Engineer: The binder covers a helical face of the lactose/cellobiose PTS transporter subunit IIA from Lactobacillaceae, a surface mixing hydrophobic patches with polar and charged side chains. The binder is a nanobody, numbered sequentially along its chain.

Target: MDNADLEKQFNLISLAGTAKSLAYDAINKAADGDYDGAKEDLKQSDEILGKTHDIQVGDIQDLVNGDDSKKINLIDVHAQDHLMSAIEVRNLSEIIINMYQKLRSENKHE

Starting nanobody: DVQLQESGGGLVQAGGSLRLSCAASGSIDSLQIMGWWRQAPGKEREFVARITNGGSTGLADSVKGRFTISIDSAENTLALQMNRLKPEDTAVYYCFAINERVYWGQGTQVTVSS

Folding the sequences together gives this model.
């Protein structure tokens, strides 16, 4: 329980939460017809999620190199729950955005 | 490196208002996102609000309509205006900023008495 481990957990959770917030915003923008803004929010969400991936890849490489302290750090199950939730929301938001676009184009006859 | 310093916390009655500030200094030109997280006693930290460098804002459902996030570019200061405060808003509020790294402030205590 040192400060570097706590900072890393905070970083992962905050990146996950930020990515999720952007994905929710993308849905709201799509609902308002702002598909360009929605796609921009989704792109930023992906960039933020990419930062979490870089952190996690470093941990796996340390474990492979025989640093047993990283086995314990990989038990950051709580941070993984936040990340998994953010990834699912991001993926669902893309589907929902596409649905709004499709529904809008189908209603052109009215 | 980026340094973040929060201020504006304190004790306030339910229904009252507070304005938190977060002064950013150092290599701040590359910051993409700034925002606030909070941690109540015995609870996990939770997202409150963020603002992108393009000005897009996002707030947690629990604070929508009550809190407003903004940036004063002349002062390089992030602000969180908190209105209609409730006891459940009691927490340590942390400023955060993101570029290639994630940066955190030290936190400021907000206490809302009933």
């Amino acid at each position: 329980m040192d400060n570097a481990d706590l900072e890393k957990q905070f970083n992962l959770i905050s990146l996950a939460g930020t990515a999720k917030s952007l994905a929710y915003d993308a849905i709201n923008k799509a609902a308002d017809g702002d598909y360009d803004g929605a796609k921009e929010d989704l792109k930023q969400s992906d960039e933020i999620l990419g930062k979490t991936h870089d952190i996690q890849v470093g941990d796996i490489q340390d474990l492979v190199n025989g640093d047993d302290s990283k086995k314990i750090n990989l038990i950051d199950v709580h941070a993984q729950d936040h990340l998994m939730s953010a990834i699912e929301v991001r993926n669902l938001s893309e589907i929902i955005i596409n649905m709004y676009q499709k529904l809008r184009s189908e209603n052109k006859h009215e | 490196d980026v340094q973040l310093q929060e201020s504006g916390g304190g004790l306030v009655q339910a229904g009252g208002s507070l304005r938190l500030s977060c002064a950013a200094s150092g290599s701040i030109d590359s910051l993409q996102i700034m925002g606030w997280w909070r941690q109540a006693p015995g609870k996990e930290r939770e997202f409150v609000a963020r603002i992108t460098n393009g000005g897009s804002t996002g707030l947690a459902d629990s604070v929508k309509g009550r809190f407003t996030i903004s940036i004063d570019s002349a002062e390089n200061t992030l602000a969180l205006q908190m209105n209609r405060l409730k006891p459940e808003d009691t927490a340590v509020y942390y400023c955060f900023a993101i570029n290639e790294r994630v940066y955190w402030g030290q936190g400021t205590q907000v206490t809302v008495s009933s």

Analyst: All structures and effects here are computed, by comparing predicted interfaces, and none is measured. At the start, the binder's framework residues Trp37, Arg45 and Trp104 cover the target's Phe10 to Gly17 stretch. CDR2 reaches toward target Asp25 and Lys29, and CDR3 toward Leu15 and Lys51.

Engineer: Binder Gly58, in CDR2, grazes target Ser21. Does G58Y hold the target more firmly than the starting design, our incumbent?

Analyst: No, less firmly, by prediction. No reliable pose emerges, perhaps because a ring crowds this spot.

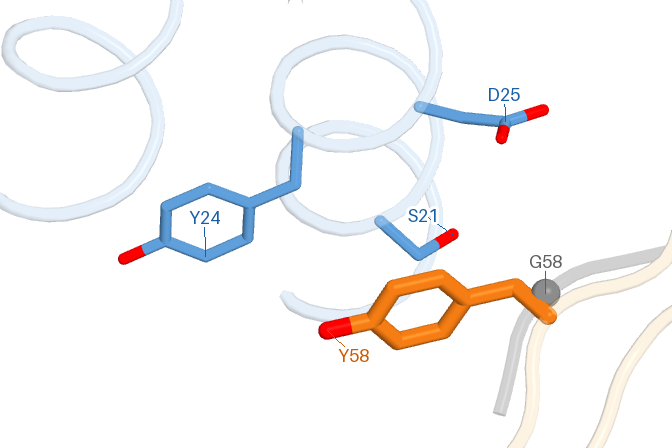
G58Y near target Ser21, Tyr24 and Asp25, with the old side chain gray, the new orange and target residues blue. The close-ups each come from a single predicted structure, whose polar contacts are dashed; the text counts only contacts that most of the models share.

Engineer: Binder Arg101, in CDR3, has no steady target contact. Does binding rise after R101P?

Analyst: No, predicted binding falls, and the pose is uncertain. Proline restricts the backbone and may distort the loop.

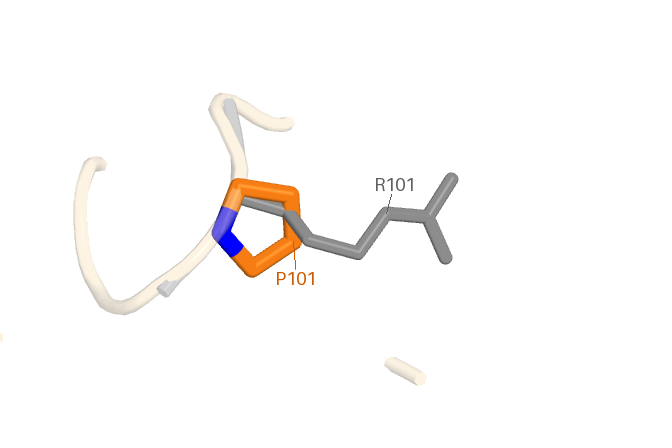
R101P, with no target residue close enough to draw.

Engineer: Binder Gly58 skims target Ser21, and CDR3's Glu100 skims Lys51. Do G58D and E100H make a better or worse binder?

Analyst: A worse one, as modelled, with no dependable pose. Asp58 might repel target Asp25, or losing Glu100 might weaken attraction to Lys51.

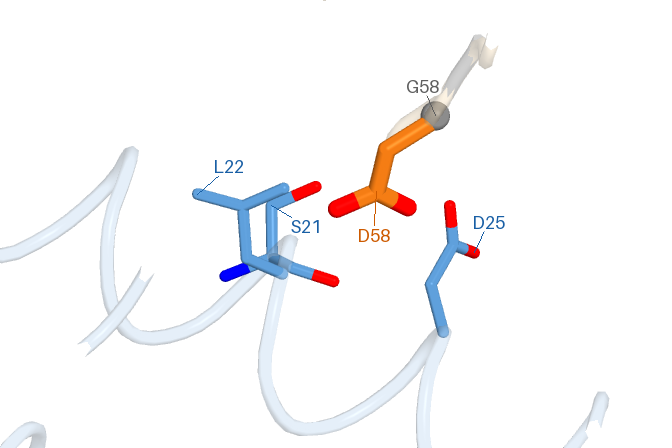
G58D laid onto the earlier pose, near target Ser21, Leu22 and Asp25.

Engineer: In CDR3, Phe96 brushes target Thr18, while Arg101 makes no lasting contact. What do F96T and R101K do to the complex?

Analyst: They strengthen it greatly in the prediction, giving a new incumbent. Neither new residue steadily touches the target, though binder Gln32 gains a hydrogen bond to Glu47. Shedding the ring may help the binder settle, but the edits share the credit.

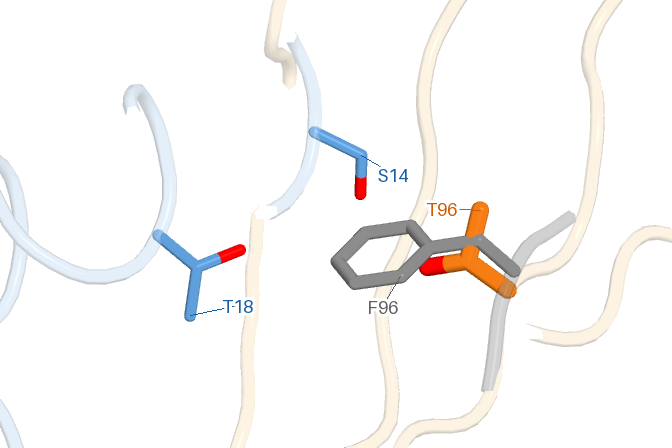
F96T near target Ser14 and Thr18.

Engineer: Binder Ile98, in CDR3, rests against target Leu15, Thr18 and Lys51, and Gly58 grazes Ser21. How does G58Y with I98D rank?

Analyst: Far below the incumbent in predicted binding, without a trustworthy pose. G58Y already hurt alone, and burying a charge beside Leu15 probably adds to the cost.

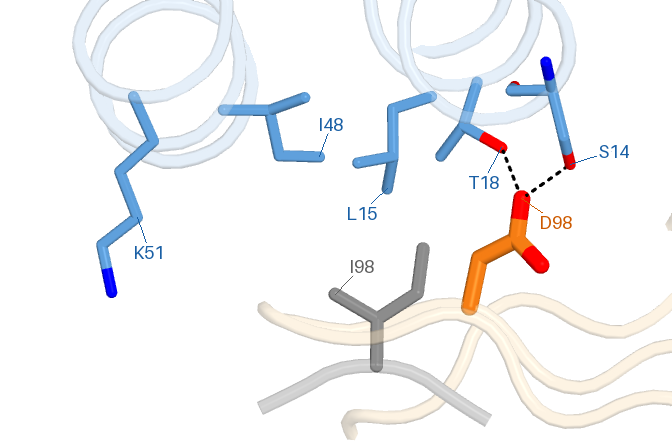
I98D near target Leu15, Thr18, Ile48 and Lys51.

Engineer: Binder Thr96 has no steady partner. Does T96H hold the target more firmly?

Analyst: Yes, more firmly in the model, so it is kept. His96 packs against target Ser14 and hydrogen-bonds to it, although the Gln32 bond to Glu47 goes. Histidine seems to offer both the reach and the polarity for this hydroxyl.

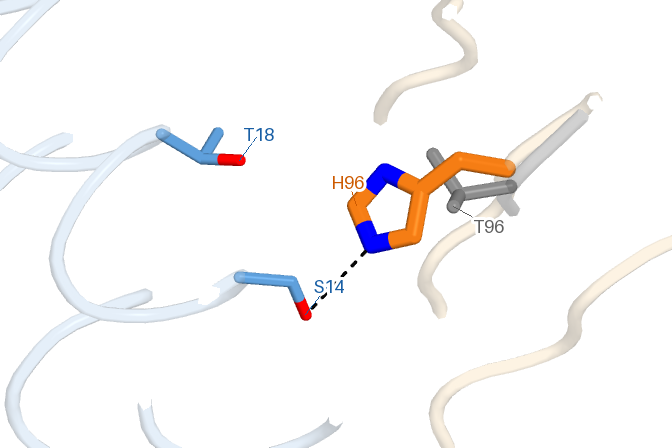
T96H near target Ser14 and Thr18.

Engineer: CDR2's Arg50 hydrogen-bonds to target Ser21, lies against Leu22 and forms a salt bridge with Asp25. CDR3's Val102 contacts Asn11 and Leu15. Does binding rise with R50Y and V102L?

Analyst: No, computed binding falls sharply, and the placement is doubtful. Tyrosine cannot form that salt bridge, though the larger leucine may also contribute.

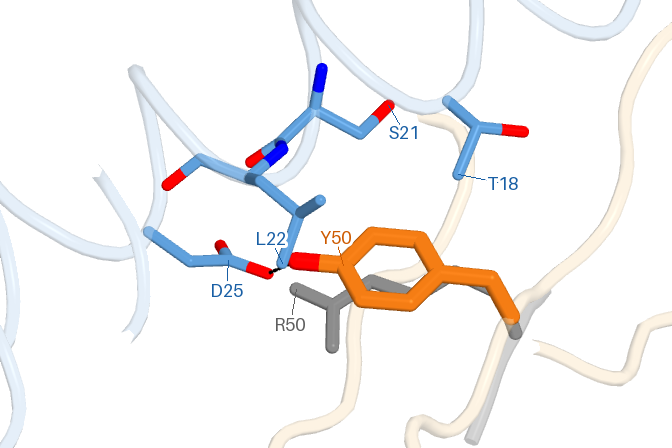
R50Y near target Ser21, Leu22 and Asp25.

Engineer: Does R50I alone, replacing that same partner of Ser21, Leu22 and Asp25, make a better or worse binder?

Analyst: A much worse one, by prediction, with no settled pose. Isoleucine offers only hydrophobic contact, suggesting that arginine's charge and hydrogen bonding matter.

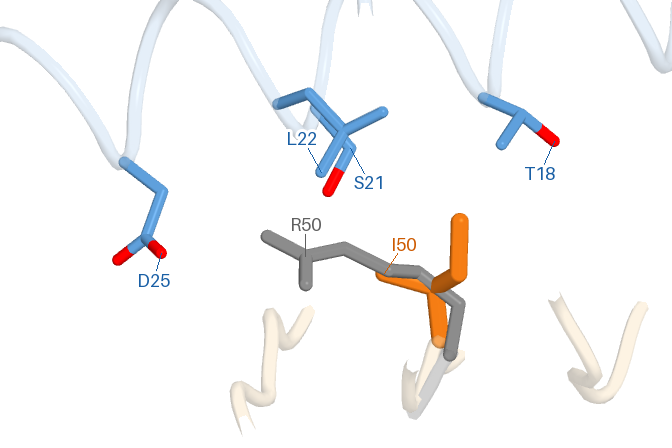
R50I laid onto the earlier pose, near target Ser21, Leu22 and Asp25.

Engineer: Binder Gln32, in CDR1, lightly touches target Glu47 and Lys51. What does Q32D do to the complex's strength?

Analyst: Nothing notable is predicted, and the incumbent stays. Asp32 only skims Gln44 and Lys51, so one marginal contact apparently replaces another.

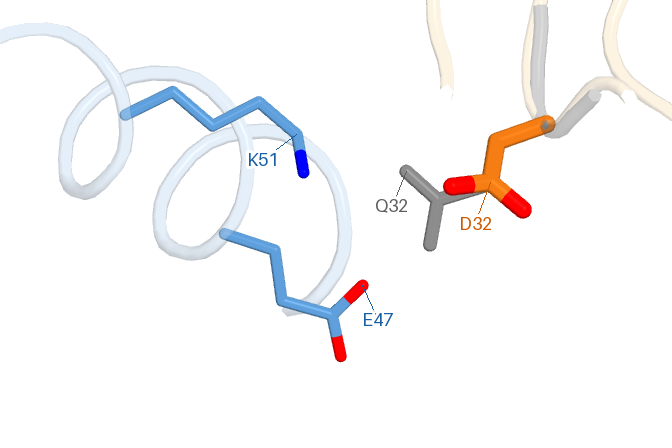
Q32D near target Glu47 and Lys51.

Engineer: Binder His96 bonds to target Ser14, and Val102 sits against Asn11 and Leu15. Where does H96F with V102G rank?

Analyst: Far below the incumbent in the model, with no credible pose. Phenylalanine cannot keep the hydrogen bond and glycine has no side chain to pack, so either could be responsible.

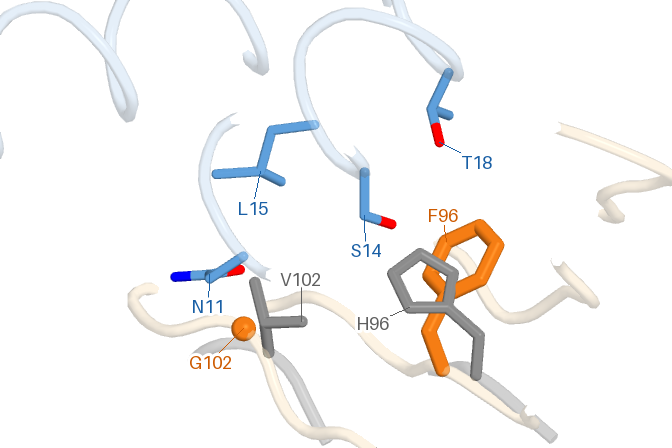
V102G and H96F near target Asn11, Ser14, Leu15 and Thr18.

Engineer: CDR3's Asn99 makes a backbone hydrogen bond to target Lys51, and Gly58 brushes Ser21. Do G58E and N99I give a firmer hold?

Analyst: No, the predicted hold is far weaker and the pose unresolved. Glu58 would bring negative charge near target Asp25, while branched Ile99 could reshape the loop.

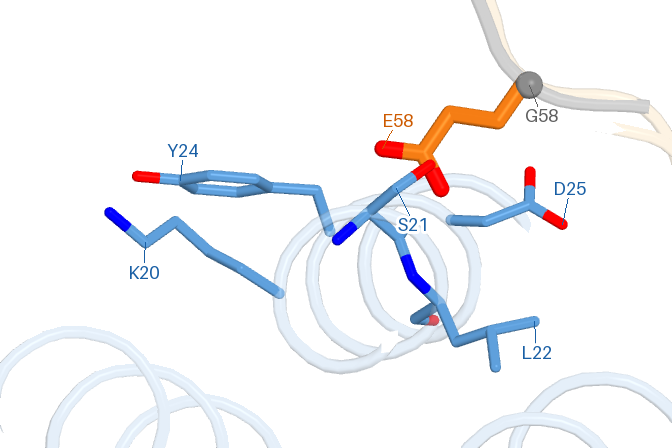
G58E laid onto the earlier pose, near target Ser21, Tyr24 and Asp25.

Engineer: Binder Gly58 still only grazes target Ser21. Does binding rise after G58S?

Analyst: No, it is predicted to fall. Ser58 just reaches Ser21 and Asp25, and Gln32 regains its bond to Glu47, but binder Trp37 loses Gly17 and Trp104 loses Phe10. Even a small side chain may nudge the framework out of place.

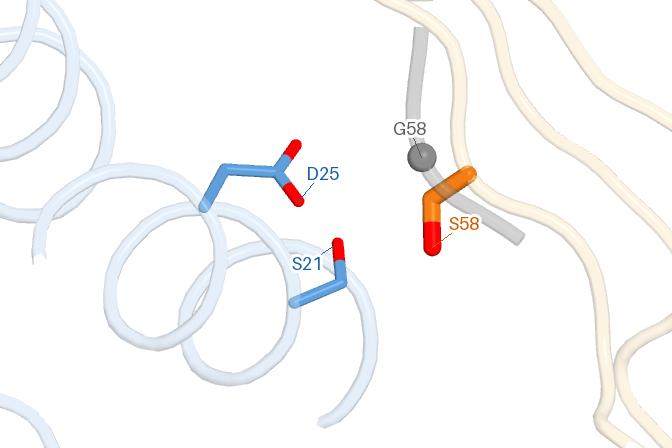
G58S near target Ser21 and Asp25.

Engineer: Binder Ile98 now nestles against target Leu15, Thr18, Ile48 and Lys51, with Gly58 skimming Ser21. Do G58F and I98V make a better or worse binder?

Analyst: A worse one, as computed. Phe58 packs against Ser21, Tyr24 and Asp25, but Val98 keeps only Leu15 and Lys51, and binder Thr52 loses Gln44. Valine may be too short, though the ring could share the blame.

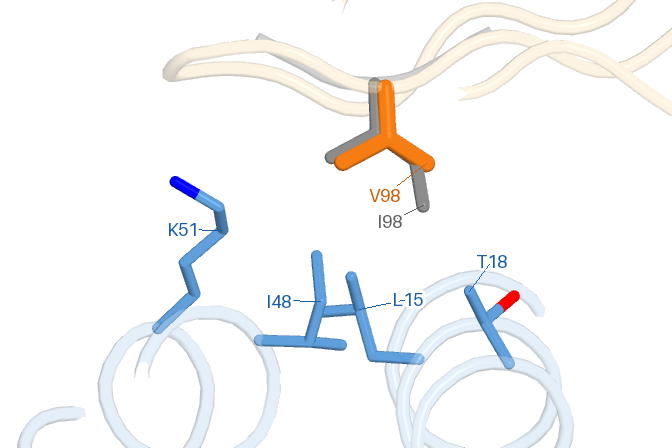
I98V near target Leu15, Thr18, Ile48 and Lys51.

Engineer: What does I98M, at that same patch of Leu15, Thr18, Ile48 and Lys51, do to the complex?

Analyst: It weakens the modelled complex greatly. The binder adopts a different pose, with Met98 against target Leu83, Met84 and Ile87. The original patch seems to want isoleucine's shape as well as its hydrophobicity.

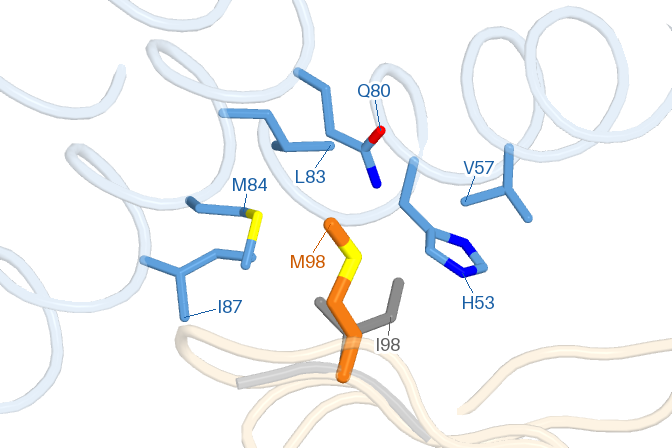
I98M near target Leu83, Met84 and Ile87, with the old binder laid onto the new pose.

Engineer: Binder Gln32 brushes target Glu47 and Lys51, and Gly58 brushes Ser21. How does Q32N with G58R rank?

Analyst: Below the incumbent, by prediction. Arg58 lies against Ser21 and Tyr24 and forms a salt bridge with Asp25. Asn32 grazes Gln44, which binder Ile33 now contacts. However, binder Phe47 loses Ser21, Thr52 loses Gln44 and Ser56 loses its bond to Lys29. The new bridge may come at the expense of its neighbours.

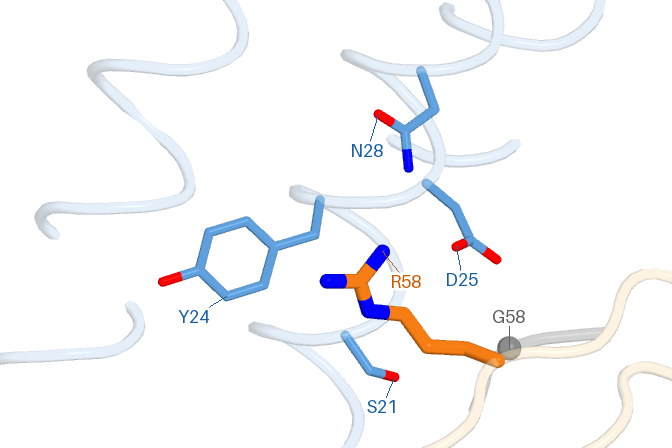
G58R near target Ser21, Tyr24, Asp25 and Asn28.

Engineer: In CDR2, Arg50 engages target Ser21, Leu22 and Asp25, and Thr52 leans on Gln44. Do R50K and T52A hold the target more firmly?

Analyst: No, less firmly in the prediction. Lys50 packs against Ser21 and Leu22 without the hydrogen bond or salt bridge, and Ala52 scarcely reaches Gln44. Positive charge alone apparently cannot reproduce arginine's contacts, though both edits may cost something.

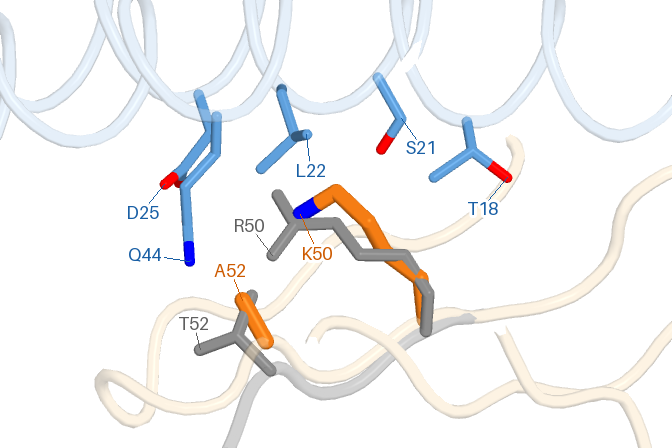
R50K and T52A near target Ser21, Leu22, Asp25 and Gln44.

Engineer: In CDR1, Ile33 contacts target Thr18 and Ile48, while Met34 has no steady target partner. Does binding rise after I33V and M34V?

Analyst: Yes, predicted binding rises, making this the incumbent. Val33 keeps only Thr18, and Val34 has no lasting contact. Binder Gln32 gains hydrogen bonds to Gln44 and Glu47, and Asn53 to Gln44, while Ser56 loses a bond to Asp25. The smaller residues may let the loops settle closer, but neither edit is isolated.

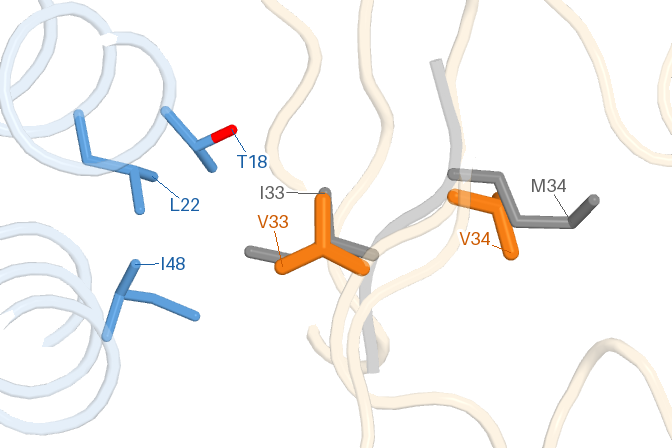
I33V and M34V near target Thr18, Leu22 and Ile48.

Engineer: CDR2's Asn53 hydrogen-bonds to target Gln44. Does N53L make a better or worse binder?

Analyst: A worse one, in the model. Leu53 finds no steady contact, and binder Gln32 loses its bonds to Gln44 and Lys51, although Arg50 gains packing against Ser21. The amide probably supports a shared polar network.

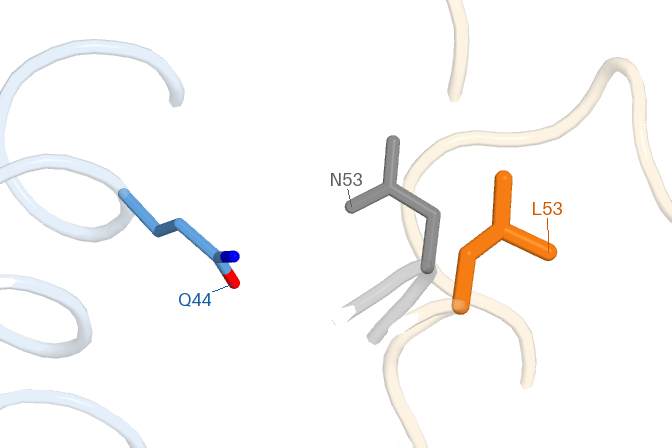
N53L near target Gln44.

Engineer: Binder Arg50 bonds to target Ser21, including its backbone, touches Leu22 and pairs with Asp25. Gly58 skims Ser21 and Asp25. What do R50S and G58I do to the complex?

Analyst: They weaken it severely, by prediction, leaving no convincing pose. Serine is probably too short to replace arginine, and isoleucine may crowd position 58.

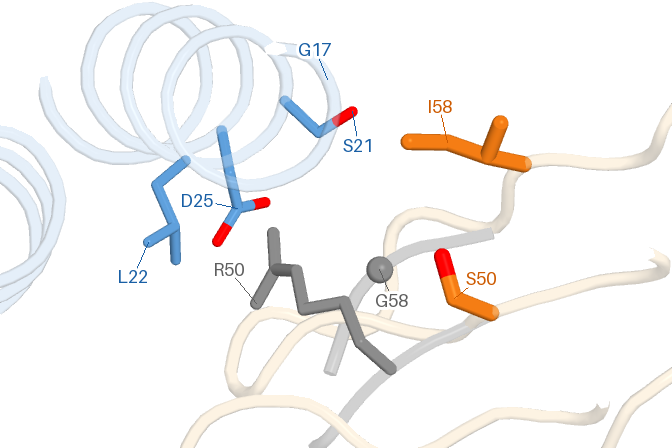
R50S and G58I near target Ser21, Leu22 and Asp25.

Engineer: Which design is best overall?

Analyst: The one carrying I33V, M34V, F96H (by way of threonine) and R101K. It is predicted to bind far better than the start, with a confidently modelled interface.

Its sequence: DVQLQESGGGLVQAGGSLRLSCAASGSIDSLQVVGWWRQAPGKEREFVARITNGGSTGLADSVKGRFTISIDSAENTLALQMNRLKPEDTAVYYCHAINEKVYWGQGTQVTVSS

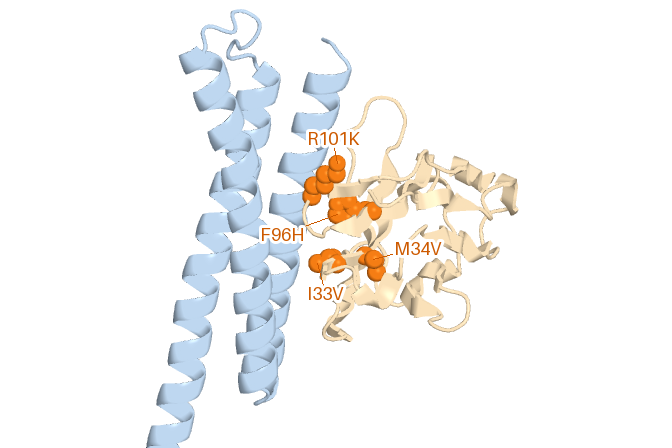
The final complex, target pale blue and binder pale orange, with side chains that differ from the start as orange spheres.

Engineer: What does this target want from a binder?

Analyst: The predictions favor arginine at binder position 50, facing target Ser21 and Asp25, and isoleucine at 98, against Leu15, Thr18, Ile48 and Lys51. They favor histidine at 96 for Ser14, and a hydrogen-bonding amide at 53 for Gln44. Gln32 joins that network, though aspartate was comparable before the network formed. Valines at 33 and 34 are supported only as a pair, and Lys101 only alongside the removal of Phe96.

Binder Trp37, Arg45, Phe47, Val102 and Trp104 supply packing from target Phe10 to Ser21, and Glu44 bonds to His78 and His82, though none was varied alone.

The predictions argue against replacing Arg50 or Ile98, proline at 101 and leucine at 53. They also favor leaving 58 as glycine: every variant with a side chain there fared worse, even those that formed new contacts, although most carried another edit too.